# Designing a minibinder for an archaeal metal-dependent transcriptional regulator

The target was a metal-dependent transcriptional regulator from Archaea.

Target sequence: MSEERLEEYLETILYLTERFGIAKTSEIAKELSVSPPSVTEMLQKLAEGGYVEYQLYYGVSLTKKGLDIARKVKRRHRLMERFLVNFLGMEKDNAHGEACKLEHALSDDMEHRFCSLMGHPKKCPDGNPIAHASCCFKEDASP

Starting binder sequence: MNLSPEEREEVAEILAVLGISPAKFEEVAERLSDTDLQRLINLFKGRAEEVREERRRERGGHHRRRR

Predicted complex (target, then binder):
Amino acid sequence: MSEERLEEYLETILYLTERFGIAKTSEIAKELSVSPPSVTEMLQKLAEGGYVEYQLYYGVSLTKKGLDIARKVKRRHRLMERFLVNFLGMEKDNAHGEACKLEHALSDDMEHRFCSLMGHPKKCPDGNPIAHASCCFKEDASP
Amino acid sequence: MNLSPEEREEVAEILAVLGISPAKFEEVAERLSDTDLQRLINLFKGRAEEVREERRRERGGHHRRRR
Repeated sequence: MSEERLEEYLETILYLTERFGIAKTSEIAKELSVSPPSVTEMLQKLAEGGYVEYQLYYGVSLTKKGLDIARKVKRRHRLMERFLVNFLGMEKDNAHGEACKLEHALSDDMEHRFCSLMGHPKKCPDGNPIAHASCCFKEDASP
Repeated sequence: MNLSPEEREEVAEILAVLGISPAKFEEVAERLSDTDLQRLINLFKGRAEEVREERRRERGGHHRRRR
């Protein structure tokens, strides 16, 4: 299972959980444009890895391990959008697509450096919040 | 950062593939250490290679004879 694929699932589960309280298999399939059998197979792998837990009636929730990853990917997406649009002048629609690809290529170190370069921003170009991470509280202690 | 003419051309092509303004990239580059600038260039180079591969697949419609 690729790291990019794992991250896409966890981010989607977070999105659905924030909106509906649980991430149902059918809703995950719709959001990712994949077949329900593919979702079922992936959720089993995610559960085995300790990223999700099954809930009653066709849904999953994130474990702490899964939530930490999902929040990190969501934060990377919004940081990359802001960087591409506000610092590099990319068009918003194009920036969203590129951020979706680049968010999976960032290391923790690169994420920290982009965050610091931009001054630890609180909002993406669309006004959505960018959650602070540990790097935002360790700015003066960064290597 | 002192890039060779060949290196400057490579960066310019990467920026063009990704739709990034050269003037805006220059502004950011001036605020980065050489190490951080190289990391940024490598990140964008990797993405540009993906975009080029995607374009190649879209253009690779040559029919091979079937037997």

All structures here were computed rather than measured, so every effect on binding should be read as a prediction.

## Candidate 1: I20M/V28Y/R47N

Binder I20, in a loop, lay against target L88 and M90, while V28 in helix 2 met target F83, F87 and L88. R47 in helix 3 formed a salt bridge with target E98 and rested on K101 and L102.

The modelled interface deteriorated, and the edits were dropped. No reliable binding arrangement emerged. Tyrosine may have crowded the valine's site, and asparagine could not supply arginine's charge, but the effects could not be separated.

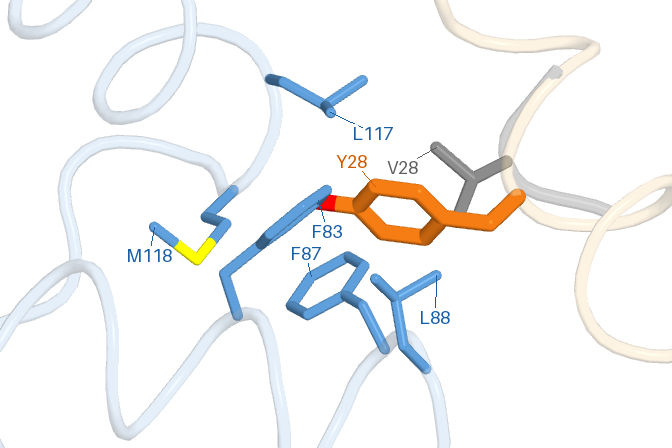
V28Y near target F83, F87, L88 and L117, with the variant laid onto the earlier pose, the old side chain gray, the new one orange and target residues blue. Here and below, any dashes link polar atoms that lie close in one sampled model; the text counts only contacts that most of the models share.

## Candidate 2: R47Y

This edit put an aromatic ring in place of the binder arginine that paired with target E98 and lay along K101 and L102.

The starting design remained the parent sequence, because the modelled interface deteriorated. The binder's placement became uncertain, suggesting that the site depended on arginine's combination of a flexible stem and a charged tip.

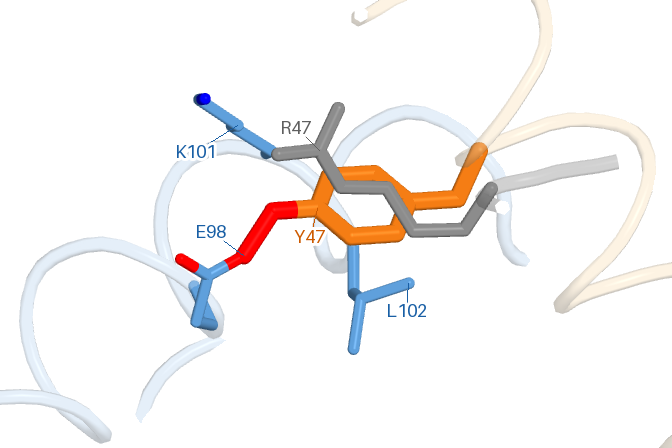
R47Y beside target E98, K101 and L102.

## Candidate 3: K24M/R39L/L43I

Binder K24 in helix 2 leaned on target L88. In helix 3, R39 paired with target D109 and touched M110, close to the like-charged R113, while L43 contacted target L102, A105 and F114.

Together the edits made the modelled interface deteriorate, and none was kept. The complex had no dependable geometry. Isoleucine branches closer to the backbone than leucine and may have fitted poorly, although either lost charge could also have mattered.

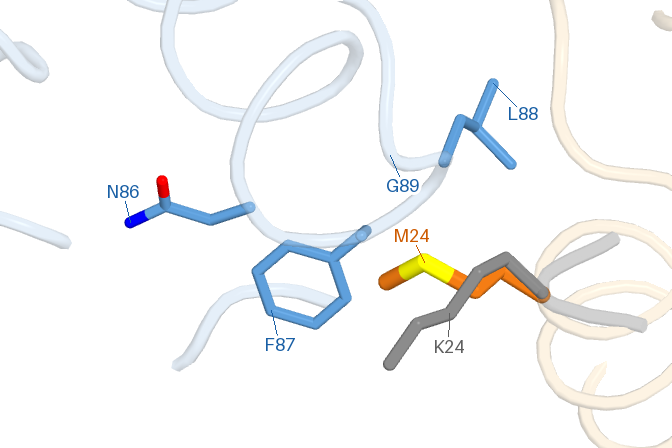
K24M near target N86, F87, L88 and G89.

## Candidate 4: R65H

R65, in the binder's arginine-rich C-terminal tail, had no consistent contact with the target.

With histidine there, the modelled interface improved, and this candidate became the parent sequence. H65 found no lasting partner either, though binder R47 now packed against target E98. Any benefit was probably indirect, since the local contacts did not explain it.

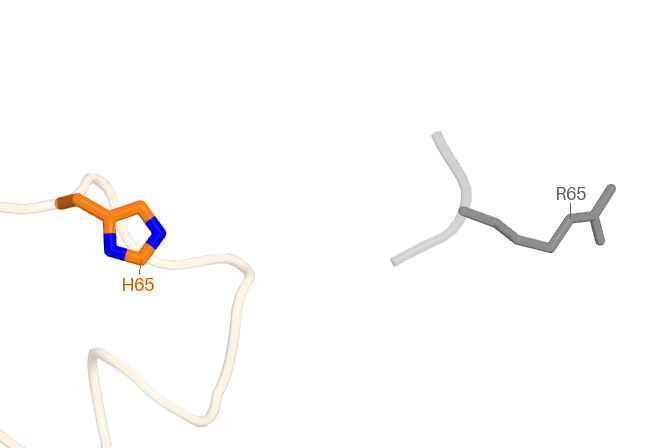
R65H, with the old binder laid onto the new pose and no target residue close enough to draw.

## Candidate 5: S21D

Binder S21, in the loop before helix 2, only grazed target L88.

The modelled interface improved, so D21 was carried forward. Aspartate made the same marginal contact. It often stabilizes the start of a helix and might have steadied this turn, but no new interaction with the target accounted for the gain.

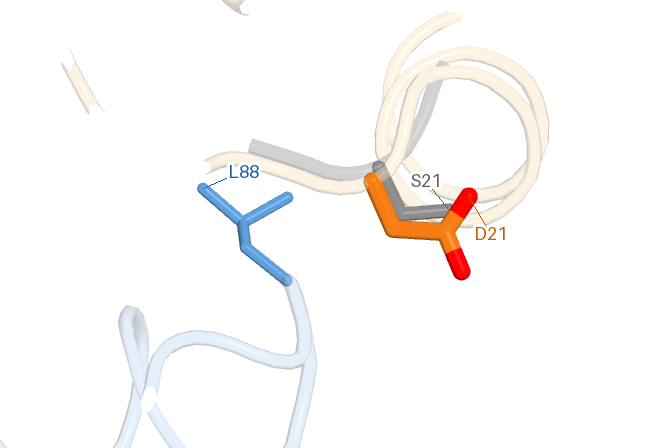
S21D next to target L88.

## Candidate 6: F25K/R39K/L43I

Binder F25 in helix 2 rested on target L88. R39 paired with target D109 and touched M110, and L43 met target L102 and A105.

A large deterioration of the modelled interface ruled out this set. The binder could not be positioned with confidence. R39K preserved the charge, so suspicion fell more on the loss of the ring at 25 or the altered branching at 43, neither of which was tested alone.

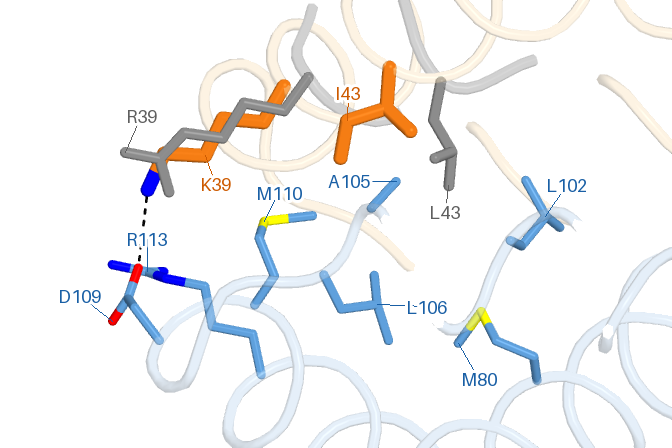
L43I and R39K near target L102, A105, D109, M110 and R113.

## Candidate 7: I20L/K24R/R66H

Binder I20 and K24 both contacted target L88, with I20 also reaching M90. R66 in the tail had no regular partner.

The modelled interface deteriorated sharply, and the parent sequence stood. L20 and R24 retained the old packing partners, and R24 added a hydrogen bond to the backbone of target N86, while H66 stayed free. However, binder L18 lost a backbone hydrogen bond to target N94, and R47 stopped packing on target E98. A small shift in the loop may have cost more than the new bond supplied.

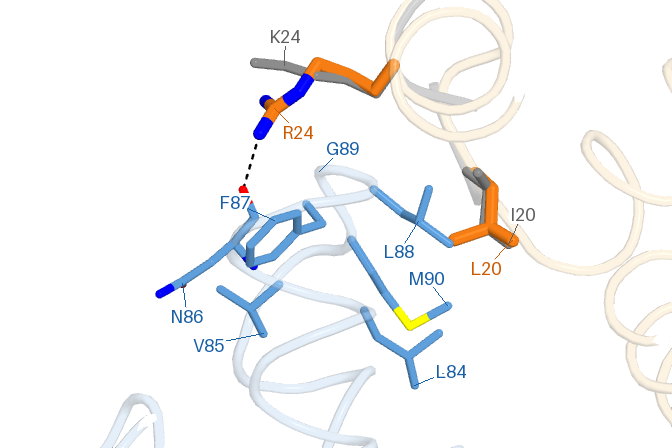
K24R and I20L beside target L84, N86, L88 and M90.

## Candidate 8: L43F

This edit enlarged the helix 3 leucine that sat against target L102 and A105.

The modelled interface deteriorated greatly, and leucine stayed. No trustworthy arrangement of the chains was found. Phenylalanine suits nonpolar surroundings chemically, so the difficulty may have lain in how this particular parent sequence presented the ring.

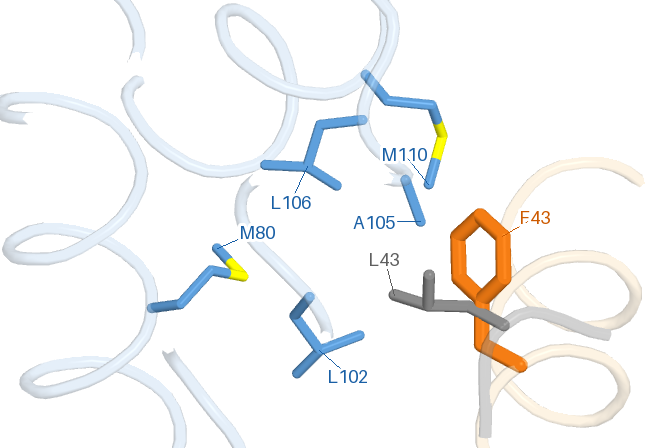
L43F among target M80, L102, A105, L106 and M110.

## Candidate 9: R66H

One edit from candidate 7 was now made alone, at a binder tail position without steady target contact.

The modelled interface was essentially unchanged, and the edit was not adopted. Histidine was as unengaged as arginine had been, which pointed to I20L or K24R as the likelier cause of the earlier loss.

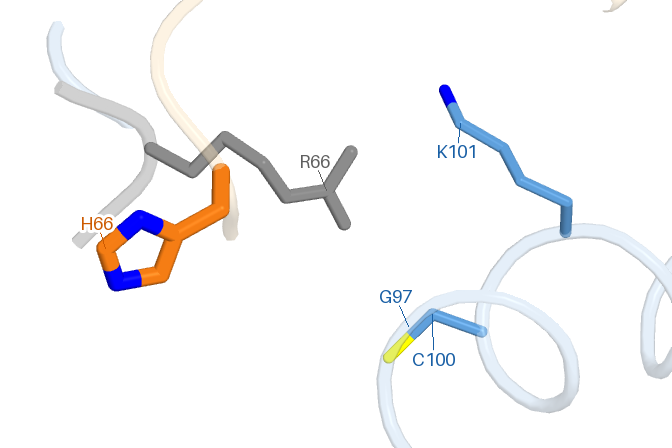
R66H near target G97, C100 and K101.

## Candidate 10: I20L

Here the binder isoleucine lying against target L88 and M90 was exchanged for its isomer, with no other edit.

The result was a severe deterioration of the modelled interface, so I20 was retained. The binding mode was no longer well defined. Because the two residues match in size and polarity, isoleucine's particular shape probably mattered, and this edit could have explained much of candidate 7's decline.

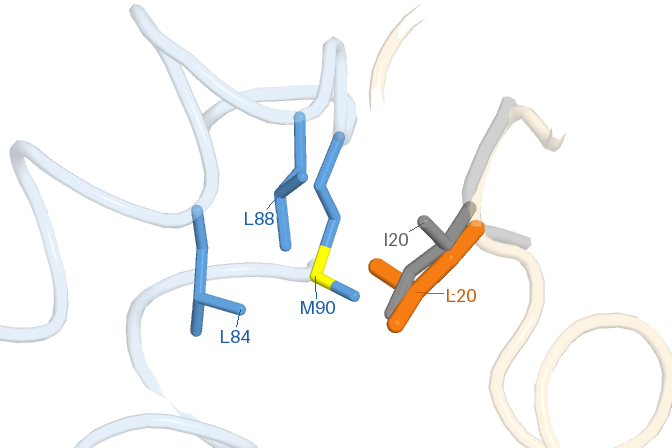
I20L beside target L84, L88 and M90.

## Candidate 11: M1S/D34P/R39E

Neither binder M1 nor D34, at the start of helix 3, maintained contact with the target. R39 paired with target D109 and touched M110.

All three edits entered the parent sequence, as the modelled interface improved. E39 kept the M110 contact and exchanged the D109 salt bridge for one with target R113, while S1 and P34 stayed clear. The gain came despite the loss of binder L18's bond to target N94 and R47's packing on target E98. An acid plausibly suited R113 better, and proline can favor the first turn of a helix, but no edit could be credited individually.

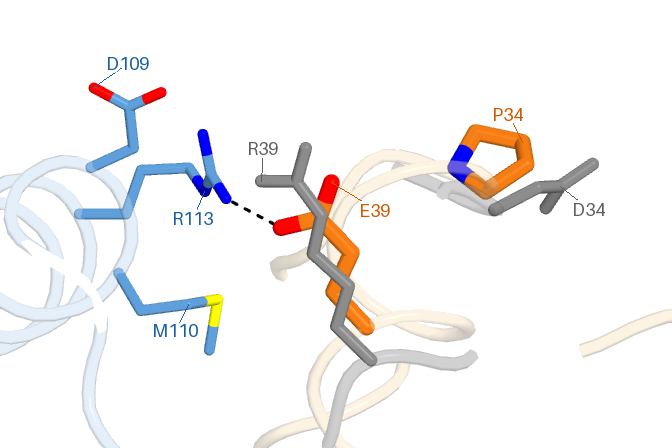
R39E and D34P, with target D109, M110 and R113.

## Candidate 12: D21M/V28M/E39L

Binder D21 brushed target L88, and V28 sat against target F83, F87 and L88. E39 touched target M110 and paired with R113.

The modelled interface deteriorated markedly, and the edits were discarded. The binder had no convincing placement. Although all three replacements were hydrophobic, methionine may have been too long for position 28, and leucine at 39 could not form a salt bridge.

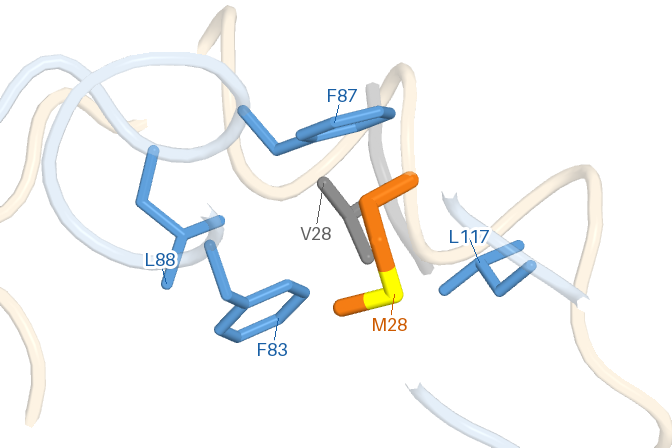
V28M near target F83, F87, L88 and L117.

## Candidate 13: D21K/P34D/V51A

Binder D21 made only glancing contact with target L88, as did V51 in helix 3 with target E98. P34 had no steady partner.

Little changed in the modelled interface, and the parent sequence was kept. None of the new residues engaged the target consistently, although binder H65 gained a hydrogen bond to target E11. These peripheral positions appeared tolerant, unless opposing effects had cancelled. The result also hinted that P34 had not been essential to candidate 11.

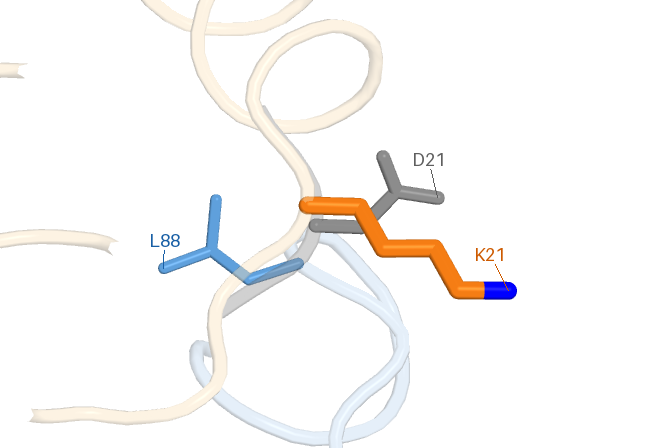
D21K beside target L88.

## Candidate 14: I20V/L43A/R47W

Binder I20 contacted target L88 and M90, and L43 met target L102, A105 and F114. R47 paired with target E98 while lying along K101 and L102.

This combination was rejected after the modelled interface deteriorated steeply. The model did not settle on a credible complex. Two nonpolar side chains had shrunk and a salt bridge donor had gone, any of which might have been responsible.

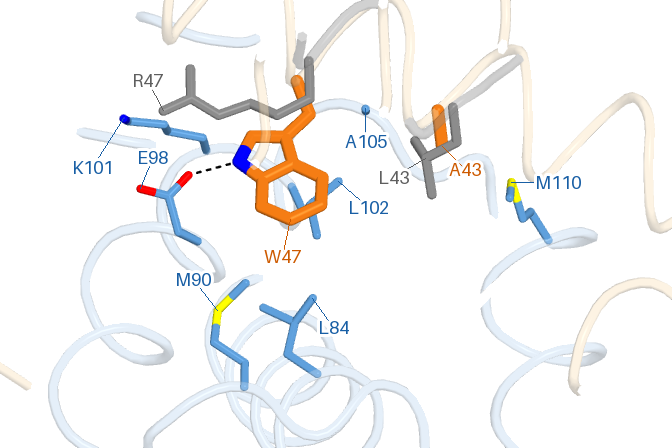
R47W and L43A near target E98, K101, L102, A105 and M110.

## Candidate 15: R57E

This edit reversed a charge late in the binder's helix 3, where R57 made no sustained target contact.

The modelled interface held about level, and R57 remained. Glutamate also lacked a partner, though binder R47 regained its packing on target E98. Charge probably mattered little this far from the target.

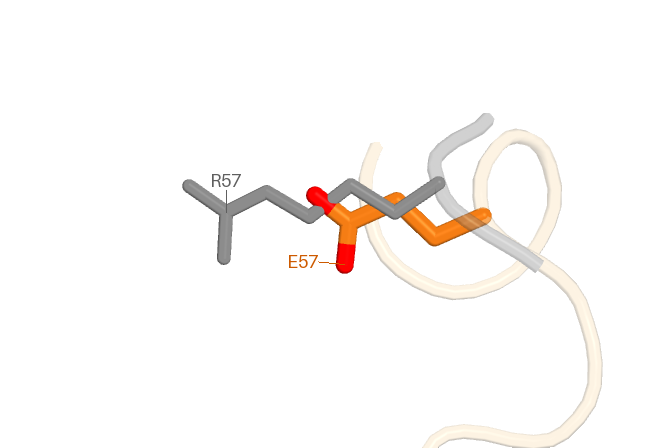
R57E, with no target residue near enough to be shown.

## Candidate 16: F25W/L43F/V51A

Binder F25 lay on target L88, L43 contacted target L102, A105 and F114, and V51 skimmed target E98.

The modelled interface improved, making this the new parent sequence. F43 kept leucine's partners and also reached target M80, L106 and M110. W25 only brushed L88, and A51 had no steady contact. Elsewhere, binder L18 recovered its bond to target N94, D21 formed a backbone-to-backbone hydrogen bond with target L88, and F44 gained target F83. Binder R31 no longer packed on target L117.

The ring at 43 plausibly filled the nonpolar pocket more completely. Yet L43F alone had fared far worse in candidate 8, so its fit seemed to depend on the accompanying edits, those inherited from candidate 11, or both.

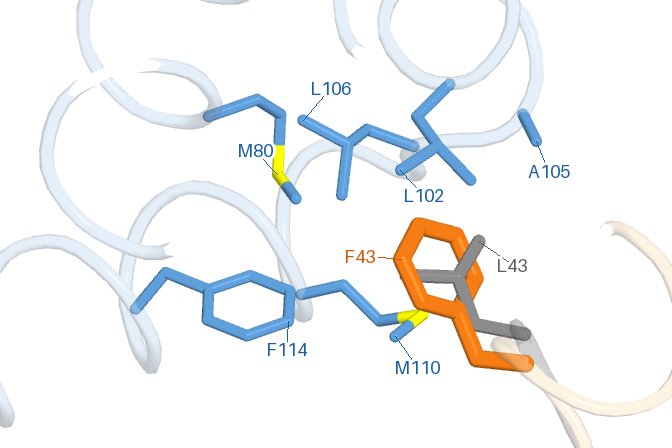
L43F among target M80, L102, A105, L106, M110 and F114.

## Candidate 17: V28K

Lysine replaced the binder's helix 2 valine, which nestled against target F83, F87 and L88.

The modelled interface deteriorated drastically, and valine was kept. The docking became unreliable. A long, charged side chain was probably ill suited to this oily patch, and the candidates carrying tyrosine or methionine here were consistent with a preference for a compact residue.

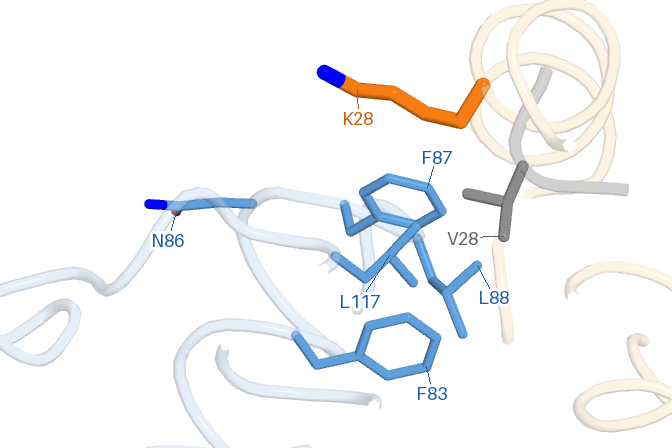
V28K near target F83, F87, L88 and L117.

## Candidate 18: G19F/K24Q/R64S

Binder G19, in the loop, lightly touched target G89 and M90, and K24 rested on target L88. In the tail, R64 had faint contacts with target E8, H96 and C100.

The modelled interface deteriorated substantially, leaving the parent sequence in place. F19 merely grazed M90, Q24 still met L88, and S64 had no stable contact. Binder L18 lost its bond to target N94, while H65 lost packing on target Y15 and a hydrogen bond to target E31. Replacing glycine may have strained the loop, and serine may have loosened the tail, but neither effect was isolated.

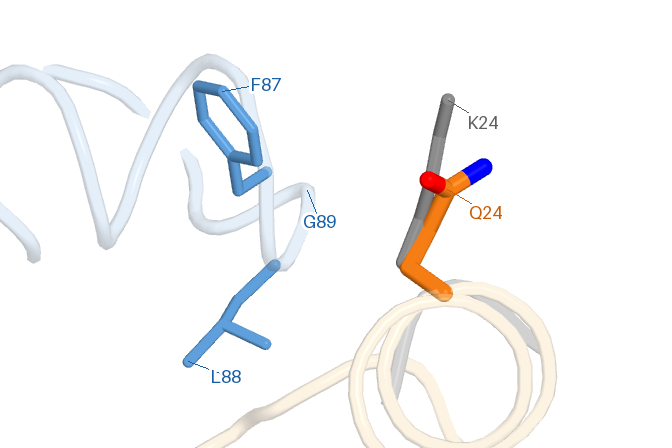
K24Q beside target F87, L88 and G89.

## The resulting design and the target's preferences

Candidate 16 was the best overall. It carried M1S/S21D/F25W/D34P/R39E/L43F/V51A/R65H, and its confidently modelled interface was far better than that of the starting design.

Final binder sequence: SNLSPEEREEVAEILAVLGIDPAKWEEVAERLSPTDLQELINFFKGRAEEAREERRRERGGHHRHRR

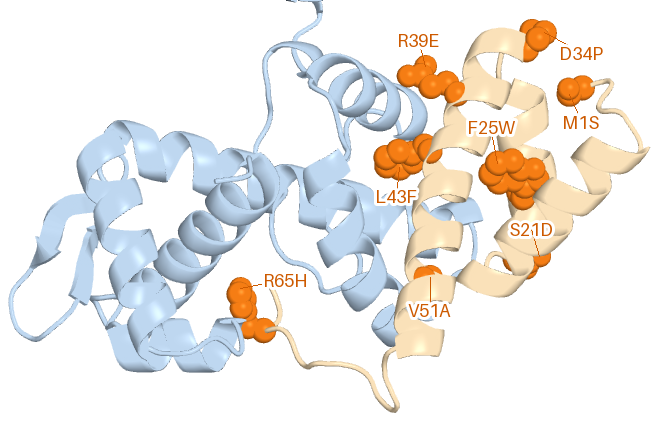
The whole final complex, with the target pale blue, the binder pale orange and side chains that differ from the start as orange spheres.

The predictions favored a closely fitted hydrophobic core. Target F83, F87 and L88 suited a small nonpolar residue at binder 28, with isoleucine at 20 also against L88. Binder L32 covered target L117, while L40 and F44 met target F83 and its neighbours. The pocket around target M80, L102, A105 and F114 accepted phenylalanine at binder 43, but only in the right sequence context.

Around this core, the models favored complementary charges: binder D36 and E39 facing target R113, R47 facing target E98, and E54 facing target K101. Hydrogen bonds tied the backbones of binder L18 and D21 to target N94 and L88, and binder R31 to the backbone of target L117. The final model also placed binder H65 against target E11 and E31, R66 against target D93, and R67 against target E11 and E103. These tail contacts deserved less weight, since the tail had often been unengaged.

The clearest edits to avoid, according to the predictions, were leucine at binder 20, lysine at 28 and tyrosine at 47. Combinations that enlarged position 28, put isoleucine or alanine at 43, or otherwise removed R47 were also disfavored. Added hydrophobicity helped only where shape and surroundings allowed, and the favored design paired that fit with an intact rim of salt bridges.